# Side-chain substitutions in a minibinder against a prophage protein

The target is a prophage protein from Enterobacteriaceae.

Target sequence: MCNNHYSDTSVTVIKTLMDALIDISVIADMAHKHATSETEYAGAFVPYSLAAMQISADQALETASKMLMADVQEVHP

Starting binder sequence: SLSEKEIIEELLSEIAKILDRAIKLIDELIEEVEEEIKENGDDEDEIEELKELKKLKKRFEAAKKKIAYLKFKLENQ

Folding the sequences together gives this model.
Amino acid sequence: MCNNHYSDTSVTVIKTLMDALIDISVIADMAHKHATSETEYAGAFVPYSLAAMQISADQALETASKMLMADVQEVHP
Amino acid sequence: SLSEKEIIEELLSEIAKILDRAIKLIDELIEEVEEEIKENGDDEDEIEELKELKKLKKRFEAAKKKIAYLKFKLENQ
Repeated sequence: MCNNHYSDTSVTVIKTLMDALIDISVIADMAHKHATSETEYAGAFVPYSLAAMQISADQALETASKMLMADVQEVHP
Repeated sequence: SLSEKEIIEELLSEIAKILDRAIKLIDELIEEVEEEIKENGDDEDEIEELKELKKLKKRFEAAKKKIAYLKFKLENQ
């Protein structure tokens, strides 16, 4: 079975990865602003921000992996 | 459709760069916590913080491995 819908899958994967980059950029910007705010919580926010970035990246990568593998399951590497 | 694979690979590379920077920051935080433990003695809160940072680092490293796997799959279609 030829995968003539690979470009649709590719568009979804591209969107998923782009959304993750945007989320990570927003999280990093918020963490930077918080760290420079001179509040008592500034140092504690950095580990939480890193965890949020890791979750966003991991979810996007898992989604991309599932879509790419489902599309080429019958096609050998 | 020619550039779809190249776009996906570029996005994966950009995510990997962000993960590398995050791992460097985590290593710096680990060194700071280890220095604090050395200076102030074993504090249960600081020991727990060190464990959580090392756990977070492993999650980032796992995400990088997933990126390498996806790149390999894309190149071997």

All structures and binding effects described here are predicted by computation, and none has been measured in a laboratory.

## 1. Ile8→Met + Ala63→Asp

Ile8, in the binder's first helix, touches target Ser10, Val13 and Ile14, while Ala63, in its second helix, grazes target Leu61. The takeaway for this pair is that predicted binding improves greatly.

Met8 keeps the old contacts and also reaches target Leu68. Asp63 hydrogen-bonds to target Gln54 and lies against Leu61 and Asp58, despite the latter's like charge. Longer nonpolar reach and a new polar contact may both help, but their effects cannot be separated. This variant becomes the current lead.

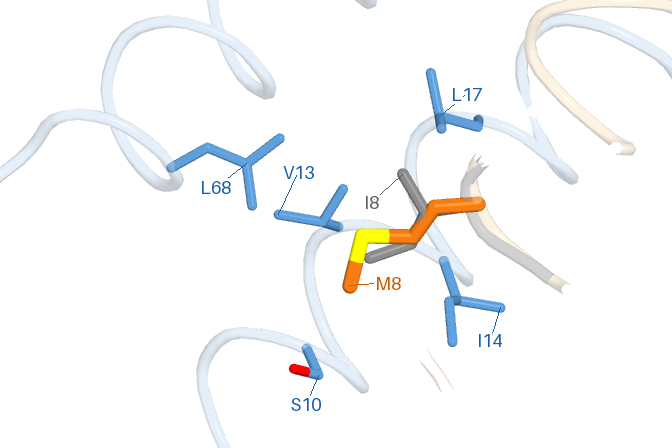
Ile8→Met beside target Ser10, Val13, Ile14 and Leu68, with the old side chain gray, the new one orange and target residues blue. Throughout, dashed lines are the polar contacts of just the one model drawn; only those that persist from model to model count as bonds in the text.

## 2. Leu11→Met + Lys66→His

In the first helix, Leu11 meets target Ile14, Leu17 and Met18; in the second, Lys66 forms salt bridges with target Asp58 and Glu62. Relative to the current lead, predicted affinity decreases.

Met11 keeps the same partners. His66 touches target Leu61 and Glu62 and hydrogen-bonds to Ser65, but the salt bridges disappear. A mostly neutral histidine probably suits this acidic patch less well than lysine, although Met11 may share the blame.

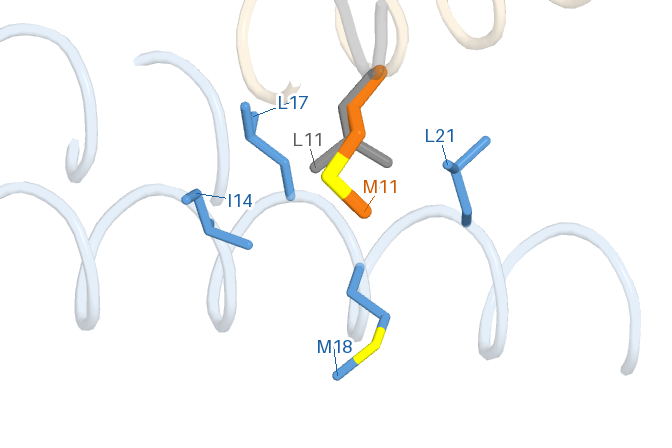
Leu11→Met beside target Ile14, Leu17, Met18 and Leu21.

## 3. Phe60→Ile + Asp63→Leu

Two second-helix residues change: Phe60, which rests against target Leu50 and Gln54, and Asp63, the hydrogen-bond partner of that glutamine. The computed outcome for binding is a steep decline.

Ile60 no longer reaches target Leu50. Leu63 lies along target Gln54, Ala57, Asp58 and Leu61, but its side chain cannot hydrogen-bond. The cost may come from losing the aromatic ring, the polar group or both.

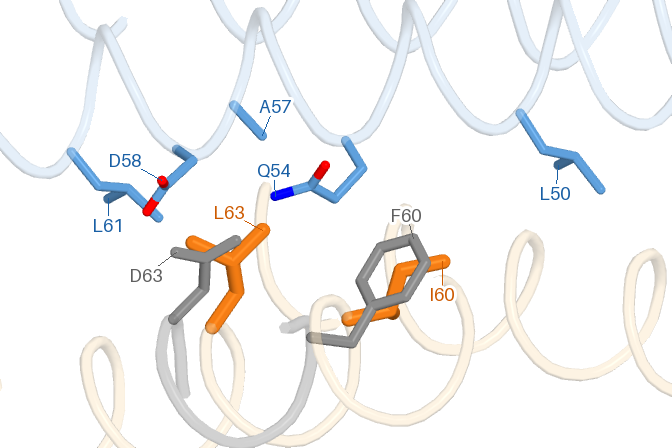
Phe60→Ile + Asp63→Leu with target Leu50, Gln54, Ala57, Asp58 and Leu61.

## 4. Leu56→Met + Lys73→Val

Along the second helix, Leu56 contacts target Leu50, Ala51 and Gln54, and Lys73 brushes target Met69 and Val72. The takeaway is that modelled binding holds steady.

Met56 retains only target Leu50, and Val73 settles against target Met69. Binder Asp63 loses its hydrogen bond, while new contacts appear elsewhere, including binder Phe60 with target Met53. Gains may offset losses, and the current lead stays.

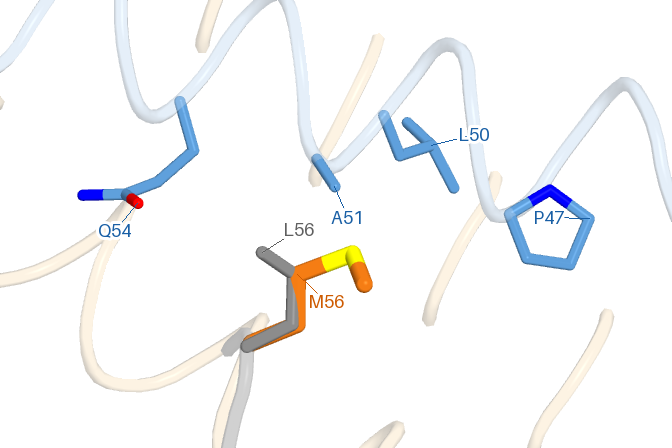
Leu56→Met beside target Pro47, Leu50, Ala51 and Gln54.

## 5. Leu12→Tyr

Leu12, in the first helix, sits against target Leu17. Following the substitution, predicted affinity falls far below that of the current lead.

Tyr12 still touches target Leu17 and adds Leu61, so the contacts alone do not explain the drop. A bulky ring with a polar hydroxyl may fit poorly among these leucines.

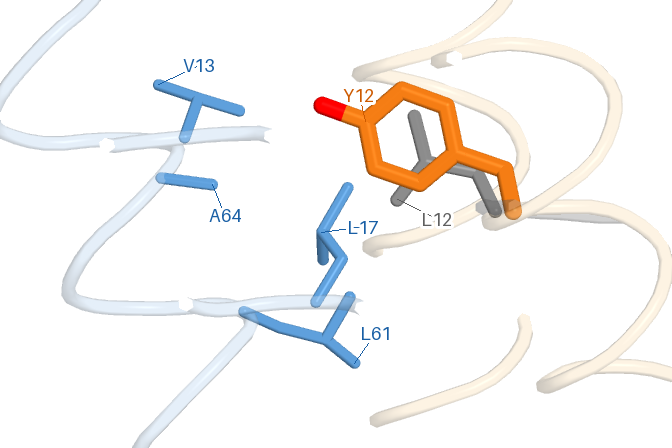
Leu12→Tyr among target Val13, Leu17, Leu61 and Ala64.

## 6. Leu11→Ile

Binder Leu11, which contacts target Ile14, Leu17 and Met18, is exchanged for its isomer. The predicted outcome for binding is essentially no change.

Ile11 gives up target Ile14 and picks up Leu21. Trading one nonpolar neighbor for another appears to cost little, and the current lead keeps leucine.

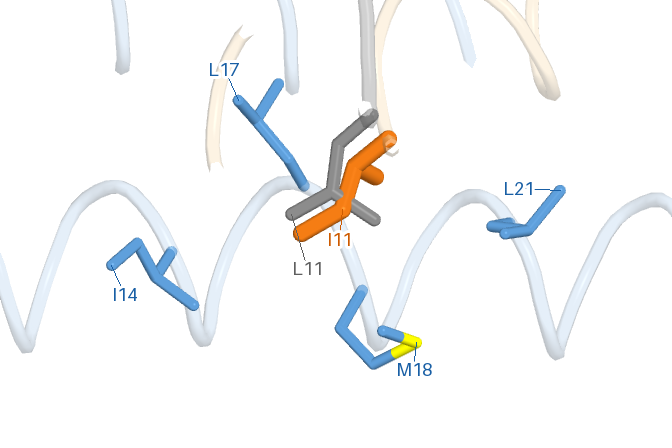
Leu11→Ile with target Ile14, Leu17, Met18 and Leu21.

## 7. Ile15→Lys

Ile15, in the first helix, leans on target Leu17. The takeaway for lysine here is that predicted binding deteriorates sharply.

The variant cannot be placed reliably on the target, so its contacts are unknown. A likely cause is the cost of burying a charge against a hydrophobic surface.

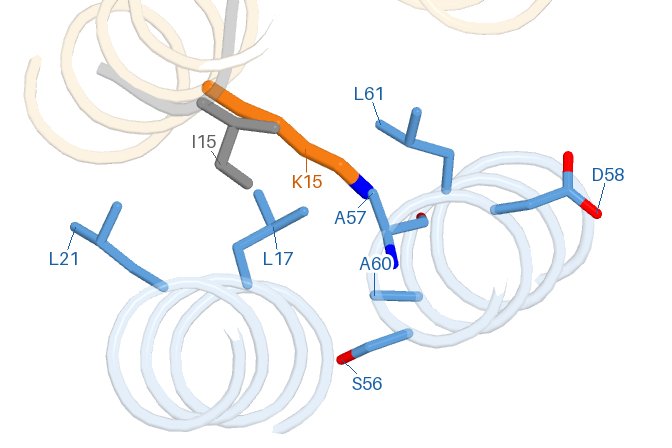
Ile15→Lys, with the variant laid onto the earlier design's pose, near target Leu17, Leu21, Ala57 and Leu61.

## 8. Ser1→Val

Ser1 begins the binder's N-terminal loop and makes no lasting contact with the target. With the current lead as reference, computed affinity is maintained.

Val1 finds no stable partner either, which probably explains the lack of effect. The substitution is not carried forward.

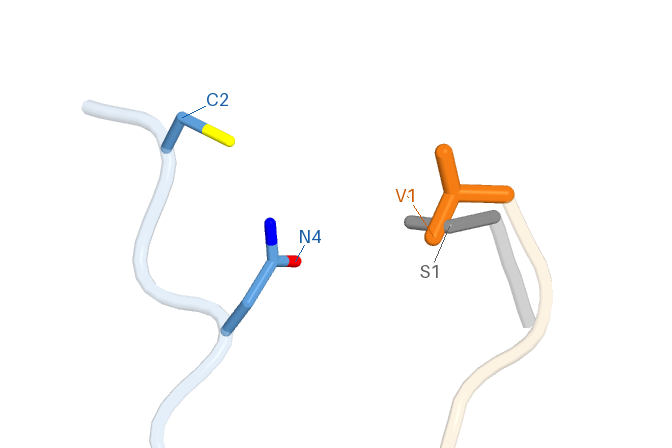
Ser1→Val with target Cys2 and Asn4.

## 9. Leu2→Ser

A change is made in the same loop at Leu2, which only skims target Tyr6. The expected outcome for binding is no appreciable change.

Ser2 has no persistent target contact, and binder Met8 loses touch with target Ser10. These peripheral contacts seem to contribute little, and the current lead stands.

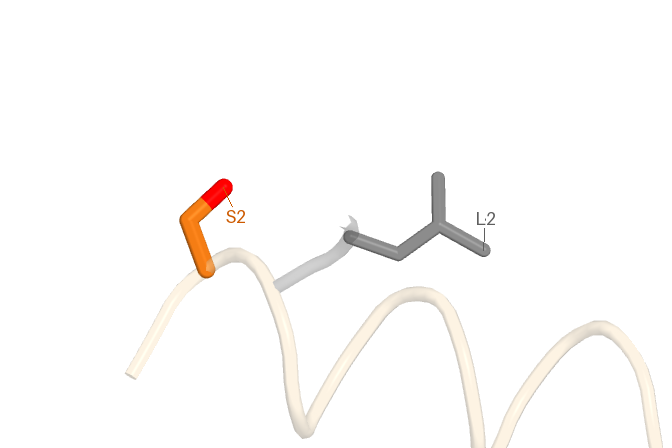
Leu2→Ser, with the old binder laid onto the new pose and no target residue close enough to draw.

## 10. Arg59→Ile

Arg59, in the second helix, lies against target Gln54. The takeaway for this substitution is that modelled binding deteriorates severely.

No dependable bound arrangement emerges. A short, branched, nonpolar side chain may be a poor neighbor for the glutamine's amide, and isoleucine also favors helices less than arginine does.

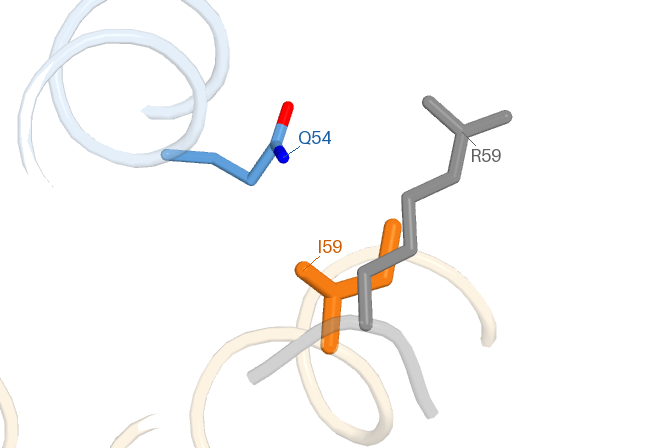
Arg59→Ile beside target Gln54.

## 11. Ile67→Phe

Ile67, in the second helix, contacts target Leu61. With phenylalanine in its place, predicted affinity decreases greatly from that of the current lead.

The binder's position on the target becomes uncertain. One plausible reading is that a space suited to isoleucine cannot hold a larger, rigid ring.

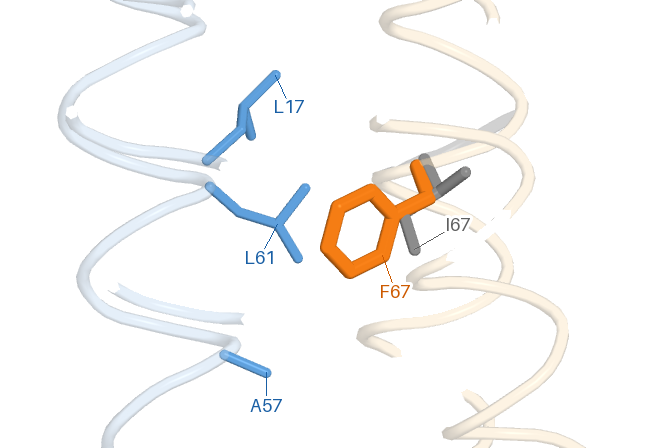
Ile67→Phe with target Leu17, Ala57 and Leu61.

## 12. Asp63→Arg

The charge is reversed at binder Asp63, which hydrogen-bonds to target Gln54 and sits close to Asp58 and Leu61. The predicted outcome for binding is a large decline.

Although arginine could in principle pair with target Asp58, no convincing complex is obtained. The site may be too tight for so long a side chain, which would also fit the poor result of the Leu63 variant.

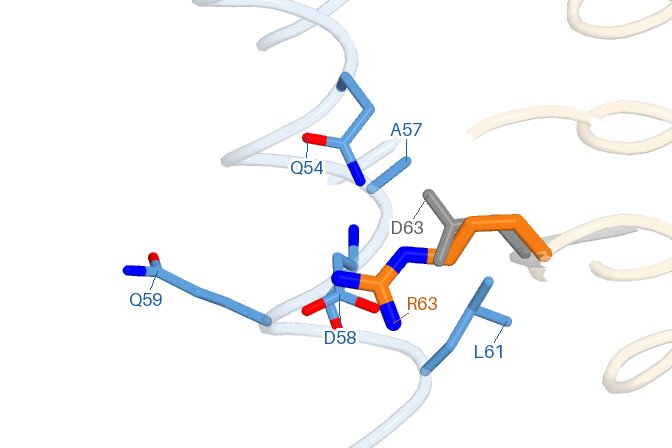
Asp63→Arg, with the variant laid onto the earlier design's pose, near target Gln54, Ala57, Asp58 and Leu61.

## 13. Ile18→Val

Ile18, in the first helix, touches target Ile24. The takeaway for shortening it is that predicted binding improves.

Val18 keeps that contact, while binder Leu25 gains target Ala31 and binder Phe60 gains target Met53. The smaller side chain may let the helices seat more snugly. This variant becomes the current lead, carrying Val18 alongside Met8 and Asp63.

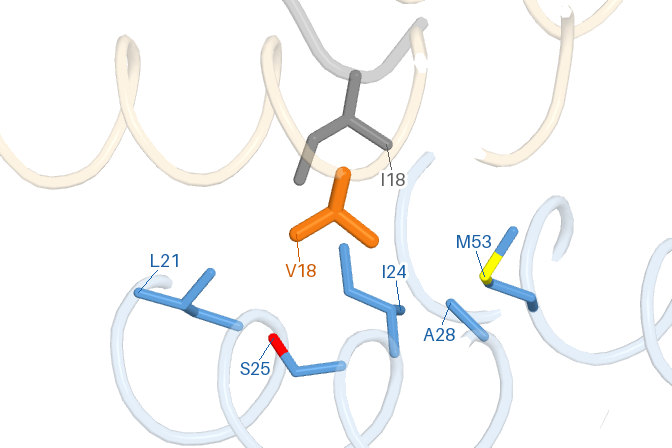
Ile18→Val among target Leu21, Ile24, Ser25, Ala28 and Met53.

## 14. Glu14→Val

Glu14, in the first helix, rests on target Leu21. Compared with the current lead, modelled affinity decreases.

Val14 still meets that leucine, but binder Ile15 and Val18 both lose target Ile24, and binder Met8 loses target Ser10. Valine branches close to the backbone and may shift how the helix lies, outweighing any benefit from its hydrophobicity.

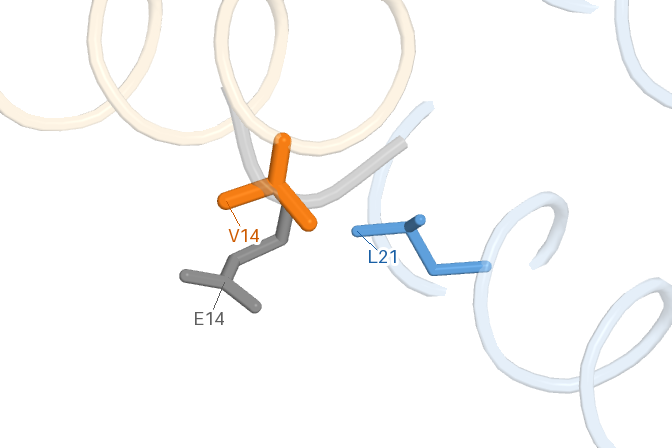
Glu14→Val beside target Leu21.

## 15. Arg59→Lys

Lysine replaces binder Arg59, the neighbor of target Gln54. The computed outcome for binding is no real change.

Lys59 preserves the contact. Set beside the isoleucine result, this suggests that a long, flexible, positive side chain matters more than arginine's particular head group. The current lead retains arginine.

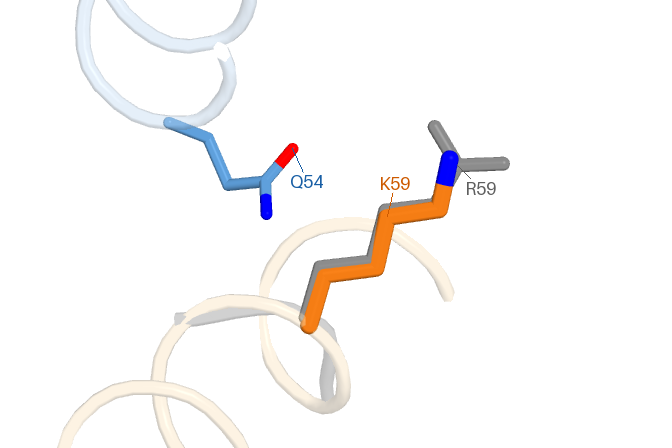
Arg59→Lys beside target Gln54.

## 16. Ser3→Glu + Leu12→Lys

Ser3, in the binder's opening loop, has a glancing contact with target Tyr6, and binder Leu12 lies against target Leu17. The takeaway for the pair is that predicted binding deteriorates greatly.

The modelled complex is too uncertain to assign contacts. A charge facing target Leu17 is the likelier cause, since tyrosine also fares badly at binder position 12, but Glu3 is not tested alone.

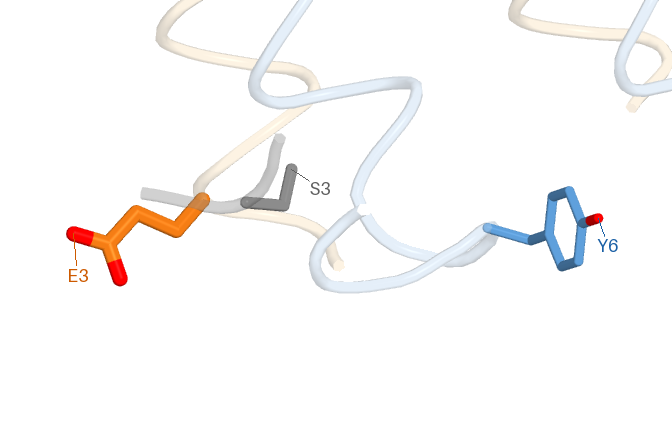
Ser3→Glu beside target Tyr6.

## 17. Ile15→Val + Arg21→Leu

In the first helix, Ile15 spans target Leu17, Leu21 and Ile24, and Arg21 forms a salt bridge with target Asp29. Against the current lead, expected affinity drops steeply.

Val15 reaches only target Leu21, the new leucine has no consistent partner, and binder Leu25 loses target Ala31. Thinner hydrophobic packing and the missing salt bridge could each contribute.

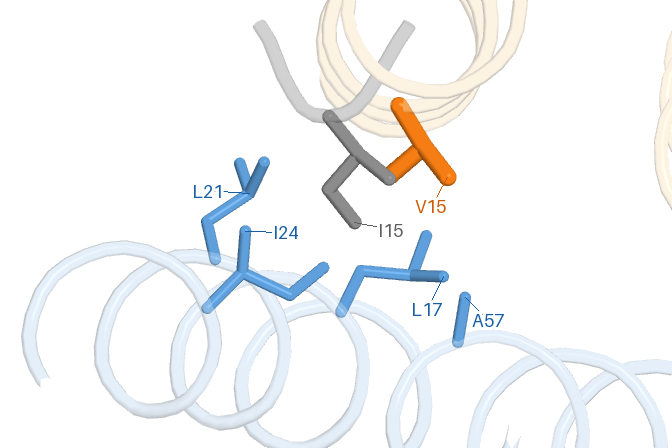
Ile15→Val with target Leu17, Leu21, Ile24 and Ala57.

## 18. Glu4→Lys + Phe60→Tyr

Both binder helices change. Glu4 touches target Tyr6 and hydrogen-bonds to Ser10, while Phe60 contacts target Leu50, Met53 and Gln54. The predicted outcome for binding is a decline.

Lys4 lies against target Ser10, Val11 and Ile14 without the hydrogen bond. Tyr60 keeps target Gln54 and hydrogen-bonds to the backbone of Leu50, but loses the packing against Leu50 and Met53. The new bond may not repay these losses, though neither substitution is isolated.

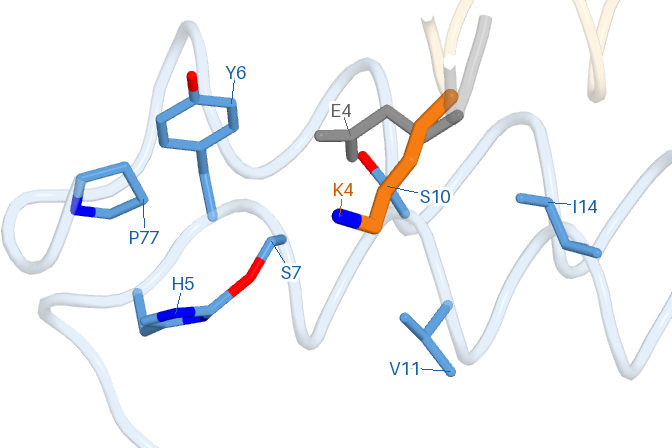
Glu4→Lys near target Tyr6, Ser10, Val11 and Ile14.

## 19. Glu4→Asp + Ile15→Met

Binder Glu4 engages target Tyr6 and Ser10, and binder Ile15 covers target Leu17, Leu21 and Ile24. The takeaway here is that computed binding holds steady.

Asp4 touches target Ser10 and Ile14 but forms no hydrogen bond. Met15 keeps target Leu21 and Ile24 and exchanges Leu17 for Ala57 and Leu61. Methionine plausibly supplies enough nonpolar bulk, although opposing effects could be cancelling. Neither substitution is kept.

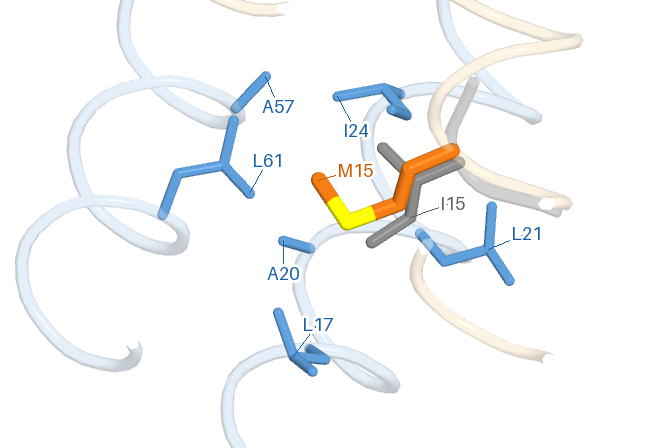
Ile15→Met among target Leu17, Leu21, Ile24, Ala57 and Leu61.

## The resulting design

The best design overall is variant 13, which carries Ile8→Met + Ile18→Val + Ala63→Asp. It is predicted to bind far better than the starting binder, and its interface is modelled with confidence.

Final binder sequence: SLSEKEIMEELLSEIAKVLDRAIKLIDELIEEVEEEIKENGDDEDEIEELKELKKLKKRFEADKKKIAYLKFKLENQ

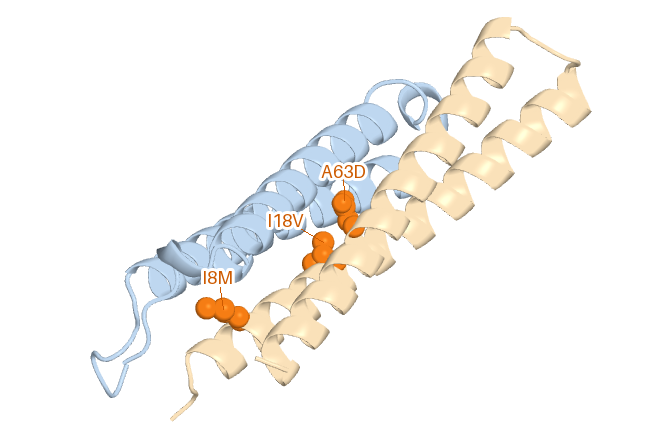
The whole final complex, with the target pale blue, the binder pale orange and side chains that differ from the start shown as orange spheres.

## What this target wants from a binder

On the binder's first helix, the predictions favor nonpolar side chains of the proper size along target Ile14, Leu17, Met18, Leu21 and Ile24. That means leucine or isoleucine at binder position 11, leucine at 12, isoleucine or perhaps methionine at 15, and the smaller valine at 18. Met8 is favored together with Asp63, with the credit unresolved between them.

On the second helix, they favor Phe60 against target Leu50 and Met53, arginine or lysine at 59 and a compact aspartate at 63 beside target Gln54, and Ile67 against target Leu61. The best design also keeps salt bridges from binder Arg21 to target Asp29 and from binder Lys66 to target Asp58 and Glu62, although the evidence for both comes from paired substitutions.

The predictions argue against lysine at binder position 15 and probably 12, aromatic rings at 12 and 67, valine at 14, isoleucine at 59 and arginine at 63. The substitutions at positions 1 and 2 make little difference. Overall, they favor side chains that fit the available space over those that simply add bulk, hydrophobicity or an opposite charge.